The target is a bacterial acyl carrier protein.

Target sequence: MTNLTRDDVLQTVRRLIVEVVGDDLDMTGPIELATSFGRDLELESIEFVALAEKLQQHYGDAVDFTAWLADKDLDEIIALTVGDLVEYIAACRS

Starting nanobody binder, numbered sequentially along the chain: QVQLVESGGGVVQAGGSLRLSCAASGSLSDSLILAWYRQAPGNVRRLVAAIEILLRSINYEDSVRGRFTISRDNAENTVSLQMNSLKPEDTAIYYCNVFYVNRGPRRLEESWGQGTQVTVSS

Structure prediction before any mutation:
Amino acid sequence: MTNLTRDDVLQTVRRLIVEVVGDDLDMTGPIELATSFGRDLELESIEFVALAEKLQQHYGDAVDFTAWLADKDLDEIIALTVGDLVEYIAACRS
Amino acid sequence: QVQLVESGGGVVQAGGSLRLSCAASGSLSDSLILAWYRQAPGNVRRLVAAIEILLRSINYEDSVRGRFTISRDNAENTVSLQMNSLKPEDTAIYYCNVFYVNRGPRRLEESWGQGTQVTVSS
């Protein structure tokens, strides 16, 4: 898996996070691989689901976010980072 | 799919209390959101209180904060809403809502109850 592939995925994830969160995100710092969805972005569960749906639509059948989440316990879901998501998508595309 | 049944609604005087209960047909341990919504006549359904697993937090609509308490009991598969200091503007149909991981088909699913009427008279 190349850095360019991960960079493309990260850029897409960043764009879709902005679409979901809107104005509140403009008042936060940069979104990086270490950024936590819960702790740093403070996404409500419905916002996280909306992000997953947008990503599912973007990547189509190459990914299955509901299955990916269903394989995790709740503590793992709470601790998810942007990097975890980028890695999952990049792995599915390879 | 989890089925939800609300109970505990009724007519109460302003300043009174009610406890709503929502019984689930299955385990609530895989829930991402456990919530109560309400819909007053002529209005859209609005969030009242939610247990948010992802944020490890409990959120309340500003108008009910300090008066209402949401709780869950995983052993009994119930979510409850204790409503104190009730006001006429709390009059609405109250709906139980769960957003959860369904590990059988490996999908995220949402269930709603049919609602219970709460009427607060002055």
């Amino acid at each position: 898996m190349t850095n360019l592939t991960r960079d493309d995925v990260l850029q897409t994830v960043r764009r879709l996070i902005v679409e979901v969160v809107g104005d509140d995100l403009d008042m936060t710092g940069p979104i990086e691989l270490a950024t936590s969805f819960g702790r740093d972005l403070e996404l409500e569960s419905i916002e996280f689901v909306a992000l997953a749906e947008k990503l599912q639509q973007h990547y189509g059948d190459a990914v299955d976010f509901t299955a990916w989440l269903a394989d995790k316990d709740l503590d793992e879901i709470i601790a998810l980072t942007v990097g975890d998501l980028v890695e999952y998508i990049a792995a599915c595309r390879s | 799919q989890v089925q939800l049944v609300e109970s505990g609604g009724g007519v109460v005087q302003a300043g009174g209390s009610l406890r709503l209960s929502c019984a689930a047909s299955g385990s609530l341990s895989d829930s991402l959101i456990l919530a109560w919504y309400r819909q007053a006549p002529g209005n859209v359904r609005r969030l009242v209180a939610a247990i948010e697993i992802l944020l490890r937090s409990i959120n309340y609509e500003d108008s009910v904060r300090g008066r209402f308490t949401i709780s869950r009991d995983n052993a009994e598969n119930t979510v409850s809403l204790q409503m104190n200091s009730l006001k006429p503007e709390d009059t609405a149909i109250y709906y139980c809502n769960v957003f959860y991981v369904n590990r059988g088909p490996r999908r995220l699913e949402e269930s709603w109850g049919q609602g219970t009427q709460v009427t607060v008279s002055s």

All structures and binding outcomes here are computed predictions rather than measurements.

Trial 1. What happens if the binder swaps glutamate 52 to aspartate in CDR2, with valine 101 to leucine and leucine 108 to phenylalanine in CDR3?

Result: The combination is predicted to be beneficial and becomes the baseline. The shorter Asp52 still rests against target Glu44 and hydrogen bonds to the backbone and side chain of Ser45. Leu101 reaches target Leu69 as well as Ala70, while Phe108 adds Val49 and Leu69 to the existing Thr66 contact. Larger nonpolar side chains probably cover these helices better, though no single swap can take the credit.

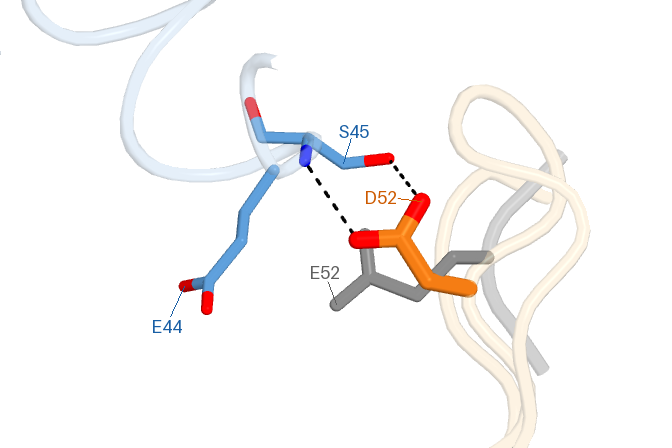
Glutamate 52 to aspartate beside target Glu44 and Ser45, with the old side chain gray, the new one orange and target residues blue. Dashes in these pictures mark polar contacts in a single prediction; only those that persist from model to model count as bonds in the text.

Trial 2. What follows from swapping aspartate 52 to serine, arginine 56 to isoleucine, arginine 103 to tyrosine and arginine 106 to asparagine?

Result: This set is predicted to be strongly deleterious, and the binder cannot be placed reliably. In the baseline, Asp52 bonds to target Ser45, Arg103 bonds to the target backbone at Ala70 and Lys72, and Arg106 forms a salt bridge with target Asp71. Disturbing polar links in both CDR2 and CDR3 may be too much.

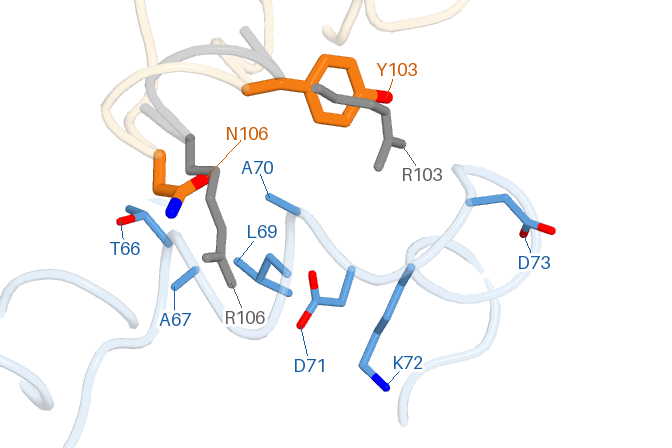
Arginine 106 to asparagine and arginine 103 to tyrosine, overlaid on the baseline pose near target Ala70, Asp71 and Lys72.

Trial 3. How does CDR3 take phenylalanine 99 to leucine, arginine 106 to lysine and phenylalanine 108 to glycine?

Result: Together they are predicted to be strongly deleterious, leaving no trustworthy pose. The baseline's two rings cover target Ile46, Val49, Thr66 and Leu69. Lysine keeps the positive charge, so lost nonpolar bulk is a plausible cause.

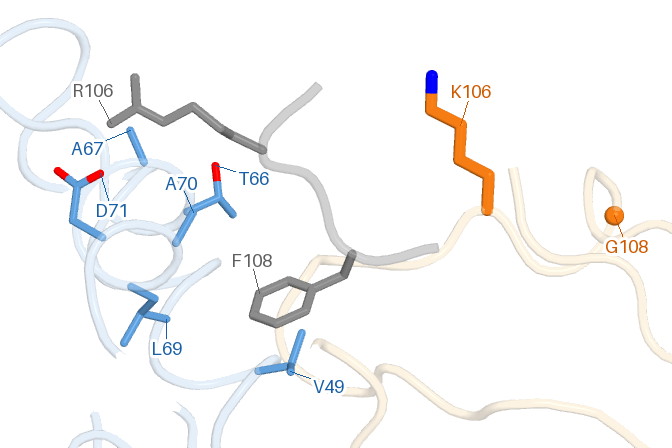
Arginine 106 to lysine and phenylalanine 108 to glycine, overlaid on the baseline pose near target Val49, Thr66 and Asp71.

Trial 4. What about isoleucine 53 to asparagine in CDR2?

Result: The swap is predicted to be beneficial, and the baseline adopts it. Both side chains only graze target Ser45, Leu74 and Ile78, so the contacts do not explain the gain.

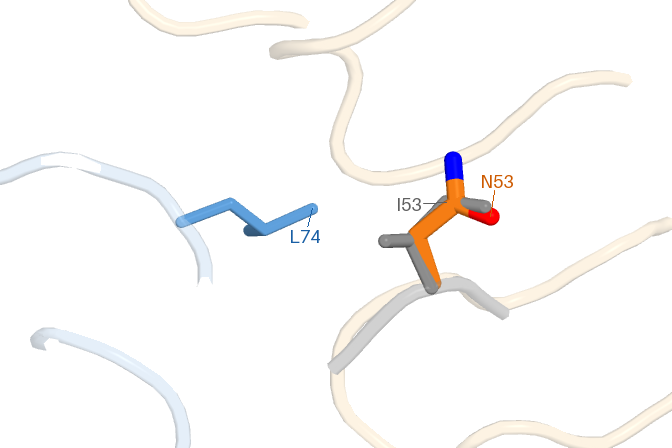
Isoleucine 53 to asparagine beside target Leu74.

Trial 5. How does the binder fare with isoleucine 33 to valine in CDR1, plus leucine 54 to valine and arginine 56 to tryptophan in CDR2?

Result: A strongly deleterious effect is predicted. Ile33 sits against target Ser45 and Ile46, whereas Val33 hardly reaches Ser45. Val54 keeps target Ser45 but gives up Phe48 and Ile77, and Trp56 finds no lasting partner. The valines seem too short to reach the hydrophobic surface.

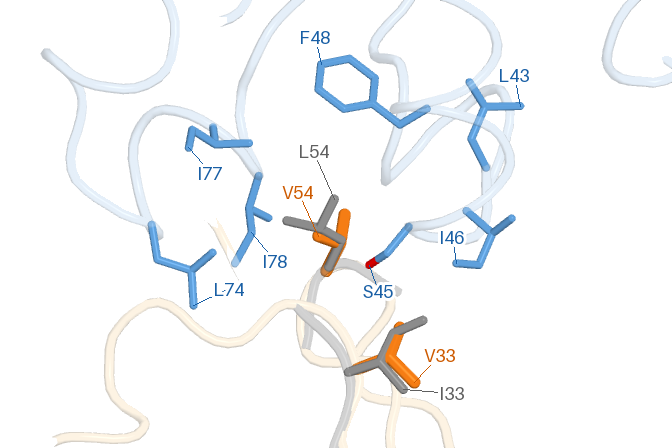
Leucine 54 to valine and isoleucine 33 to valine near target Ser45, Ile46, Phe48 and Ile77.

Trial 6. And isoleucine 33 to tyrosine, on its own?

Result: This is predicted to be strongly deleterious. Like valine, tyrosine loses target Ile46 and only brushes Ser45. Since a smaller and a larger residue both lose this packing, the site probably selects for shape.

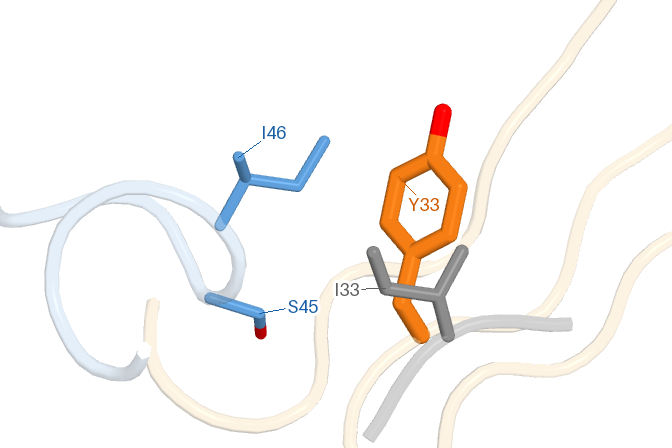
Isoleucine 33 to tyrosine beside target Ser45 and Ile46.

Trial 7. What does leucine 55 to serine do in CDR2?

Result: It is predicted to be beneficial and joins the baseline. Leu55 lies against Glu42 and Glu44 in an acidic target loop, which Ser55 only skims, and binder Asn53 now settles against target Leu74. A small polar residue may suit these carboxylates by leaving them open to water.

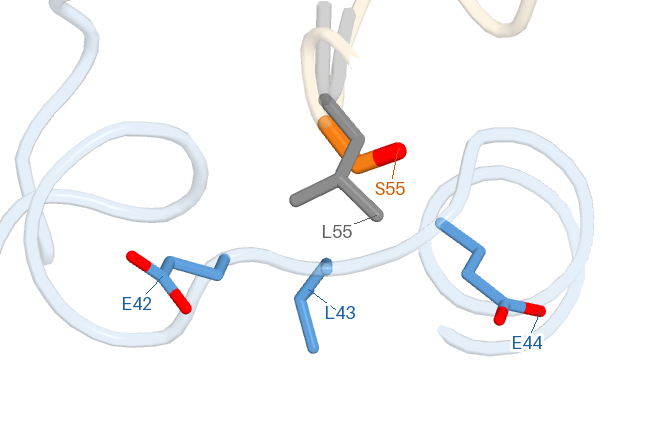
Leucine 55 to serine beside target Glu42, Leu43 and Glu44.

Trial 8. What would you expect from arginine 107 to tyrosine in CDR3?

Result: The swap is predicted to be strongly deleterious. Arg107 has no stable target contact, while Tyr107 leans on target Thr66. However, binder Leu101 loses target Ala70, and binder Arg103 and Arg106 lose hydrogen bonds to target Lys72 and Thr66, respectively. The new contact appears to unsettle the rest of the loop.

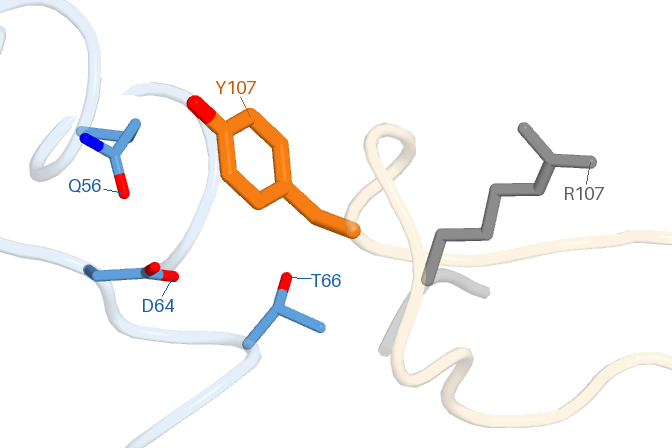
Arginine 107 to tyrosine near target Gln56, Asp64 and Thr66.

Trial 9. How about phenylalanine 99 to lysine in CDR3?

Result: Lysine here is predicted to be strongly deleterious. Phe99 covers target Val49, but Lys99 holds on to nothing. The binder shifts, and its Ile33 and Leu101 lose target Ile46 and Ala70, respectively. A charged side chain is probably a poor match for this nonpolar helix face.

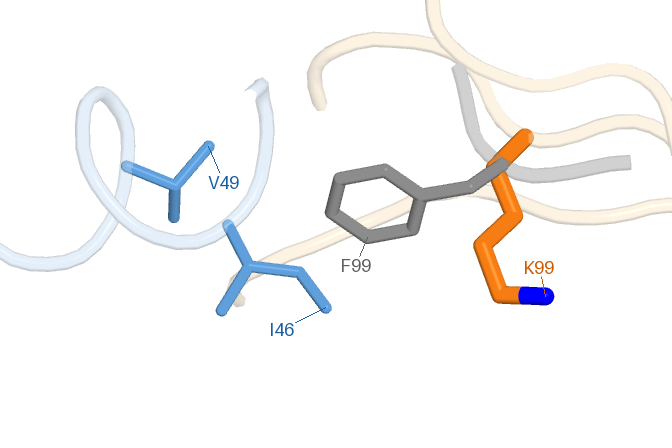
Phenylalanine 99 to lysine near target Ile46 and Val49.

Trial 10. What comes of swapping phenylalanine 108 to leucine, its starting identity?

Result: The reversal is predicted to be strongly deleterious. Leucine retains target Val49 but loses Thr66, and a salt bridge gained between binder Arg106 and target Asp71 does not compensate. The ring's value likely lies in spanning both target residues.

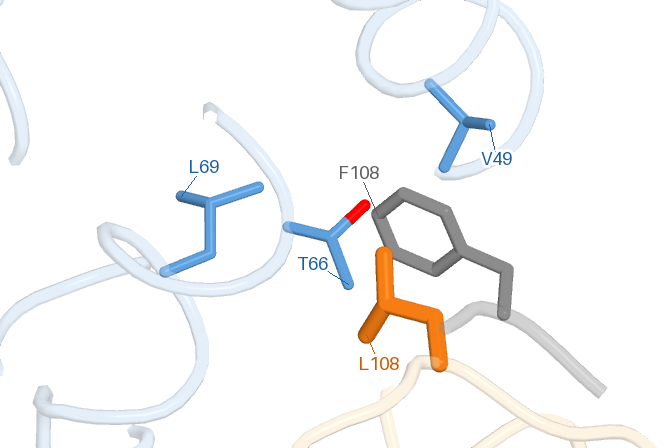
Phenylalanine 108 to leucine near target Val49, Thr66 and Leu69.

Trial 11. What is the effect of leucine 32 to aspartate in CDR1?

Result: It is predicted to be strongly deleterious, and no dependable pose emerges. Leu32 hydrogen bonds to target Ser45 through its backbone, which aspartate also has, so that contact alone is no explanation. The leucine side chain may help position the loop.

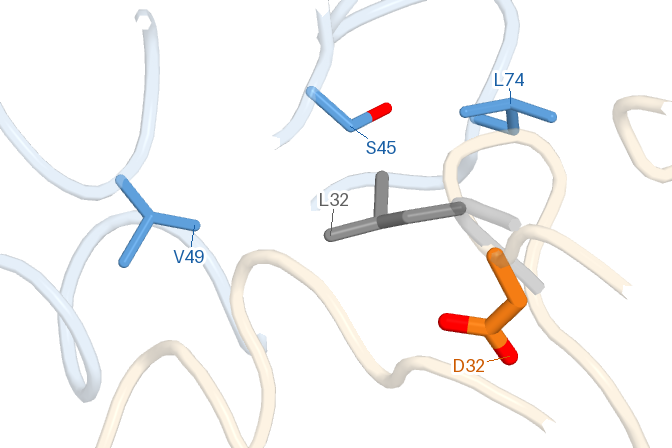
Leucine 32 to aspartate, overlaid on the baseline pose near target Ser45, Val49 and Leu74.

Trial 12. What if CDR1 swaps aspartate 30 to isoleucine while CDR3 swaps arginine 103 to lysine, arginine 106 to proline and arginine 107 to glutamine?

Result: The group is predicted to be beneficial, and all four enter the baseline. Asp30 only grazes target Asp73 and Leu74, whereas Ile30 nestles against Ala70, Leu74 and Ile77. Lys103 keeps the bond to the target backbone at Lys72 but not at Ala70. Pro106 preserves the backbone bond to target Thr66 and lies against it, as well as against Ala67 and Ala70. Position 107 stays unengaged. Trading an acid for a hydrophobic residue at 30 is an attractive explanation, but it is not tested alone.

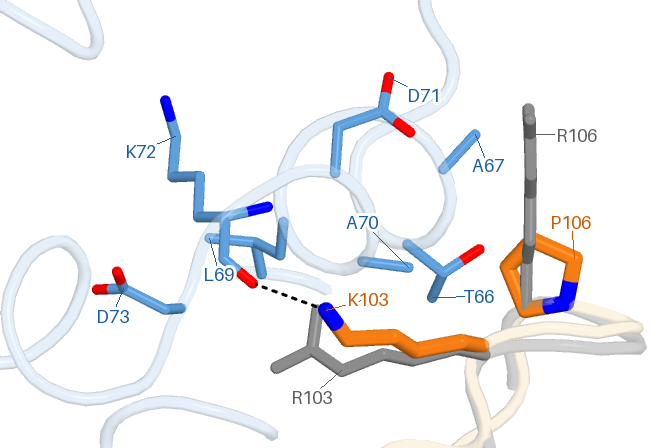
Arginine 106 to proline and arginine 103 to lysine near target Thr66, Ala67, Ala70 and Lys72.

Trial 13. Where do aspartate 52 to histidine, arginine 56 to tryptophan and proline 106 to tryptophan lead?

Result: They are predicted to be strongly deleterious, with the binder's placement left uncertain. Bulky rings may fit neither where Asp52 bonds to target Ser45 nor where Pro106 lies close to the target helix.

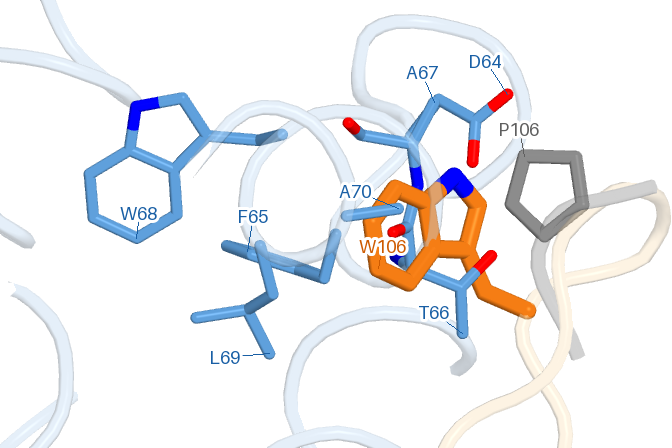
Proline 106 to tryptophan, overlaid on the baseline pose near target Thr66, Ala67 and Ala70.

Trial 14. What about aspartate 52 to glutamine, serine 55 to arginine and phenylalanine 108 to leucine?

Result: This trio is predicted to be strongly deleterious and yields no reliable pose. Leu108 is already costly alone, so the effects of removing the charge facing target Ser45 and placing arginine by the acidic loop remain unclear.

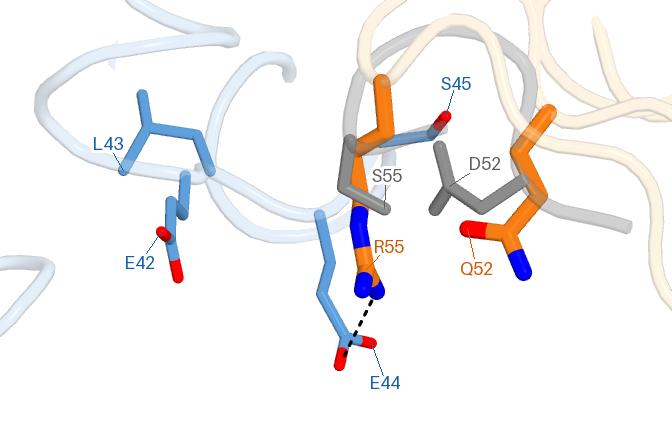
Serine 55 to arginine and aspartate 52 to glutamine near target Glu42, Glu44 and Ser45.

Trial 15. How does CDR2 respond to arginine 56 to serine?

Result: The swap is predicted to be neutral, and the baseline keeps arginine. Arg56 only brushes target Ile78 and Ser56 makes no lasting contact, suggesting that this touch contributes little.

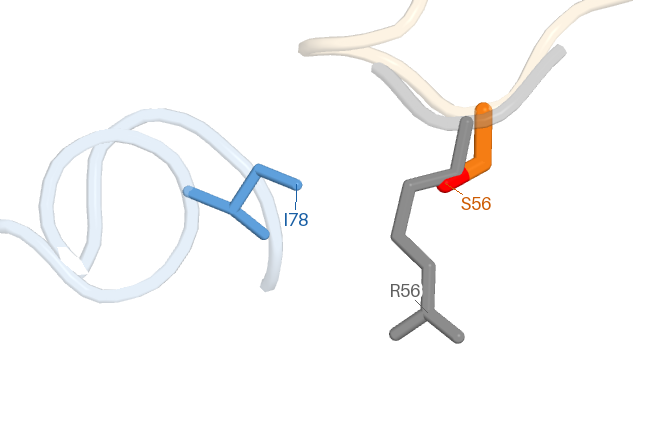
Arginine 56 to serine near target Ile78.

Trial 16. What does leucine 32 to methionine do?

Result: Methionine is predicted to be strongly deleterious. The backbone bond to target Ser45 disappears and the binder docks differently. Being nonpolar seems insufficient here; as the aspartate trial also suggests, leucine's particular shape may support CDR1.

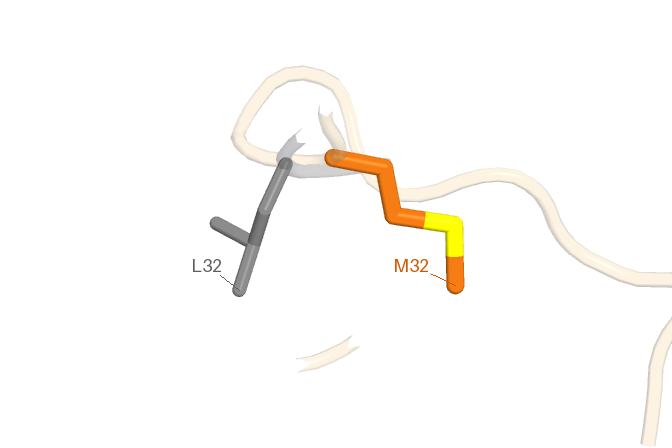
Leucine 32 to methionine, with the baseline binder overlaid on the variant's pose.

Trial 17. What happens with leucine 101 to arginine in CDR3?

Result: A strongly deleterious effect is predicted. Leu101 rests on target Leu69 and Ala70, while Arg101 bonds to the backbone of Leu69 and Lys72 and lies against Leu69 and Ile77. Meanwhile, binder Ile30 loses target Leu74 and Ile77, and binder Pro106 loses its packing with target Thr66. Arginine may gain its hydrogen bonds by crowding out its neighbors.

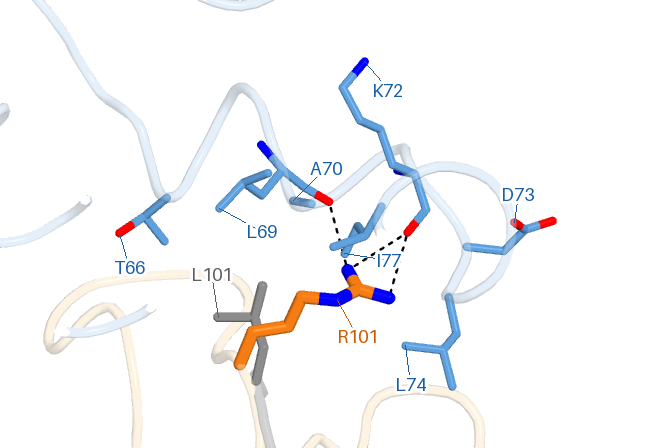
Leucine 101 to arginine near target Leu69, Ala70, Lys72 and Ile77.

Trial 18. What follows from serine 31 to arginine, leucine 32 to glycine, leucine 54 to asparagine and phenylalanine 108 to isoleucine?

Result: These swaps are predicted to be strongly deleterious. The binder adopts another pose, in which positions 31, 32 and 54 have no stable partners. Gone are Leu32's bond to target Ser45 and Leu54's contacts with target Gly38, Ser45, Phe48 and Ile77. Ile108 meets target Thr66, Leu69 and Ala70 but misses Val49. Several losses could share the blame.

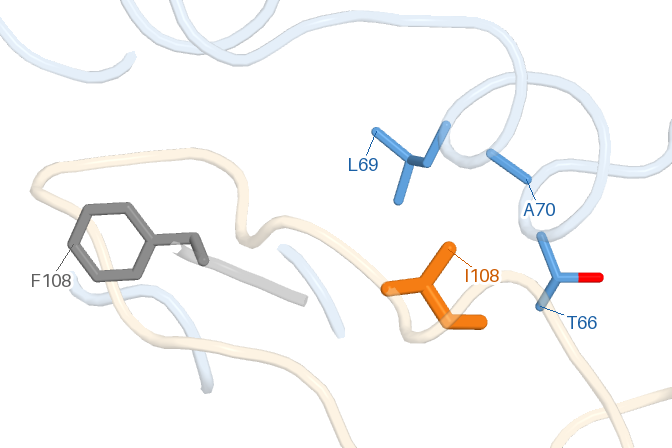
Phenylalanine 108 to isoleucine near target Thr66, Leu69 and Ala70, with the baseline binder overlaid on the variant's pose.

Trial 19. How does asparagine 53 to valine fare?

Result: It is predicted to be deleterious. Valine adds target Ile78 to the Leu74 contact, but the pose moves, binder Ile30 loses target Leu74 and Ile77, and binder Phe99 loses target Ile46. Asparagine outperforms both isoleucine and valine, perhaps because nonpolar side chains that branch near the backbone suit this loop poorly.

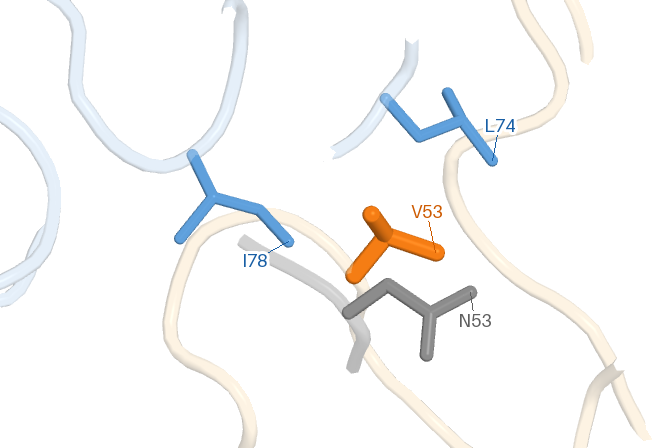
Asparagine 53 to valine beside target Leu74 and Ile78.

The best design carries the swaps of trials 1, 4, 7 and 12 and is predicted to be far better than the start, with a confidently modelled interface.

Final sequence: QVQLVESGGGVVQAGGSLRLSCAASGSLSISLILAWYRQAPGNVRRLVAAIDNLSRSINYEDSVRGRFTISRDNAENTVSLQMNSLKPEDTAIYYCNVFYLNKGPPQFEESWGQGTQVTVSS

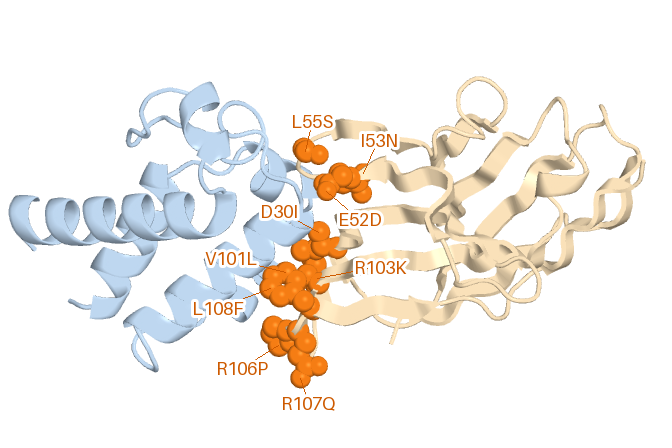
The whole final complex, with the target pale blue, the binder pale orange and side chains that differ from the start as orange spheres.

What, then, does this target want? The predictions favor closely fitted nonpolar side chains over its helices. Binder Ile33, Phe99 and Phe108 cover target Ile46, Val49 and Thr66, and replacing any of them alone is costly. Binder Ile30, Leu54, Leu101 and Pro106 extend that cover across target Phe48, Leu69, Ala70, Leu74 and Ile77, though of these only Leu101 is tested alone.

The favored polar links run from Asp52 and the backbone of Leu32 to target Ser45, from Lys103 to the target backbone at Lys72, and from the backbone of Pro106 to target Thr66. Small polar residues are preferred at binder positions 53 and 55, while 56 tolerates serine.

The predictions argue against replacing binder Leu32, putting charge at 99 or 101, or shrinking Phe108, and every combination that removes Asp52 fares badly. They also disfavor new contacts that come at the expense of established ones, as with binder Tyr107, Arg101 and Val53.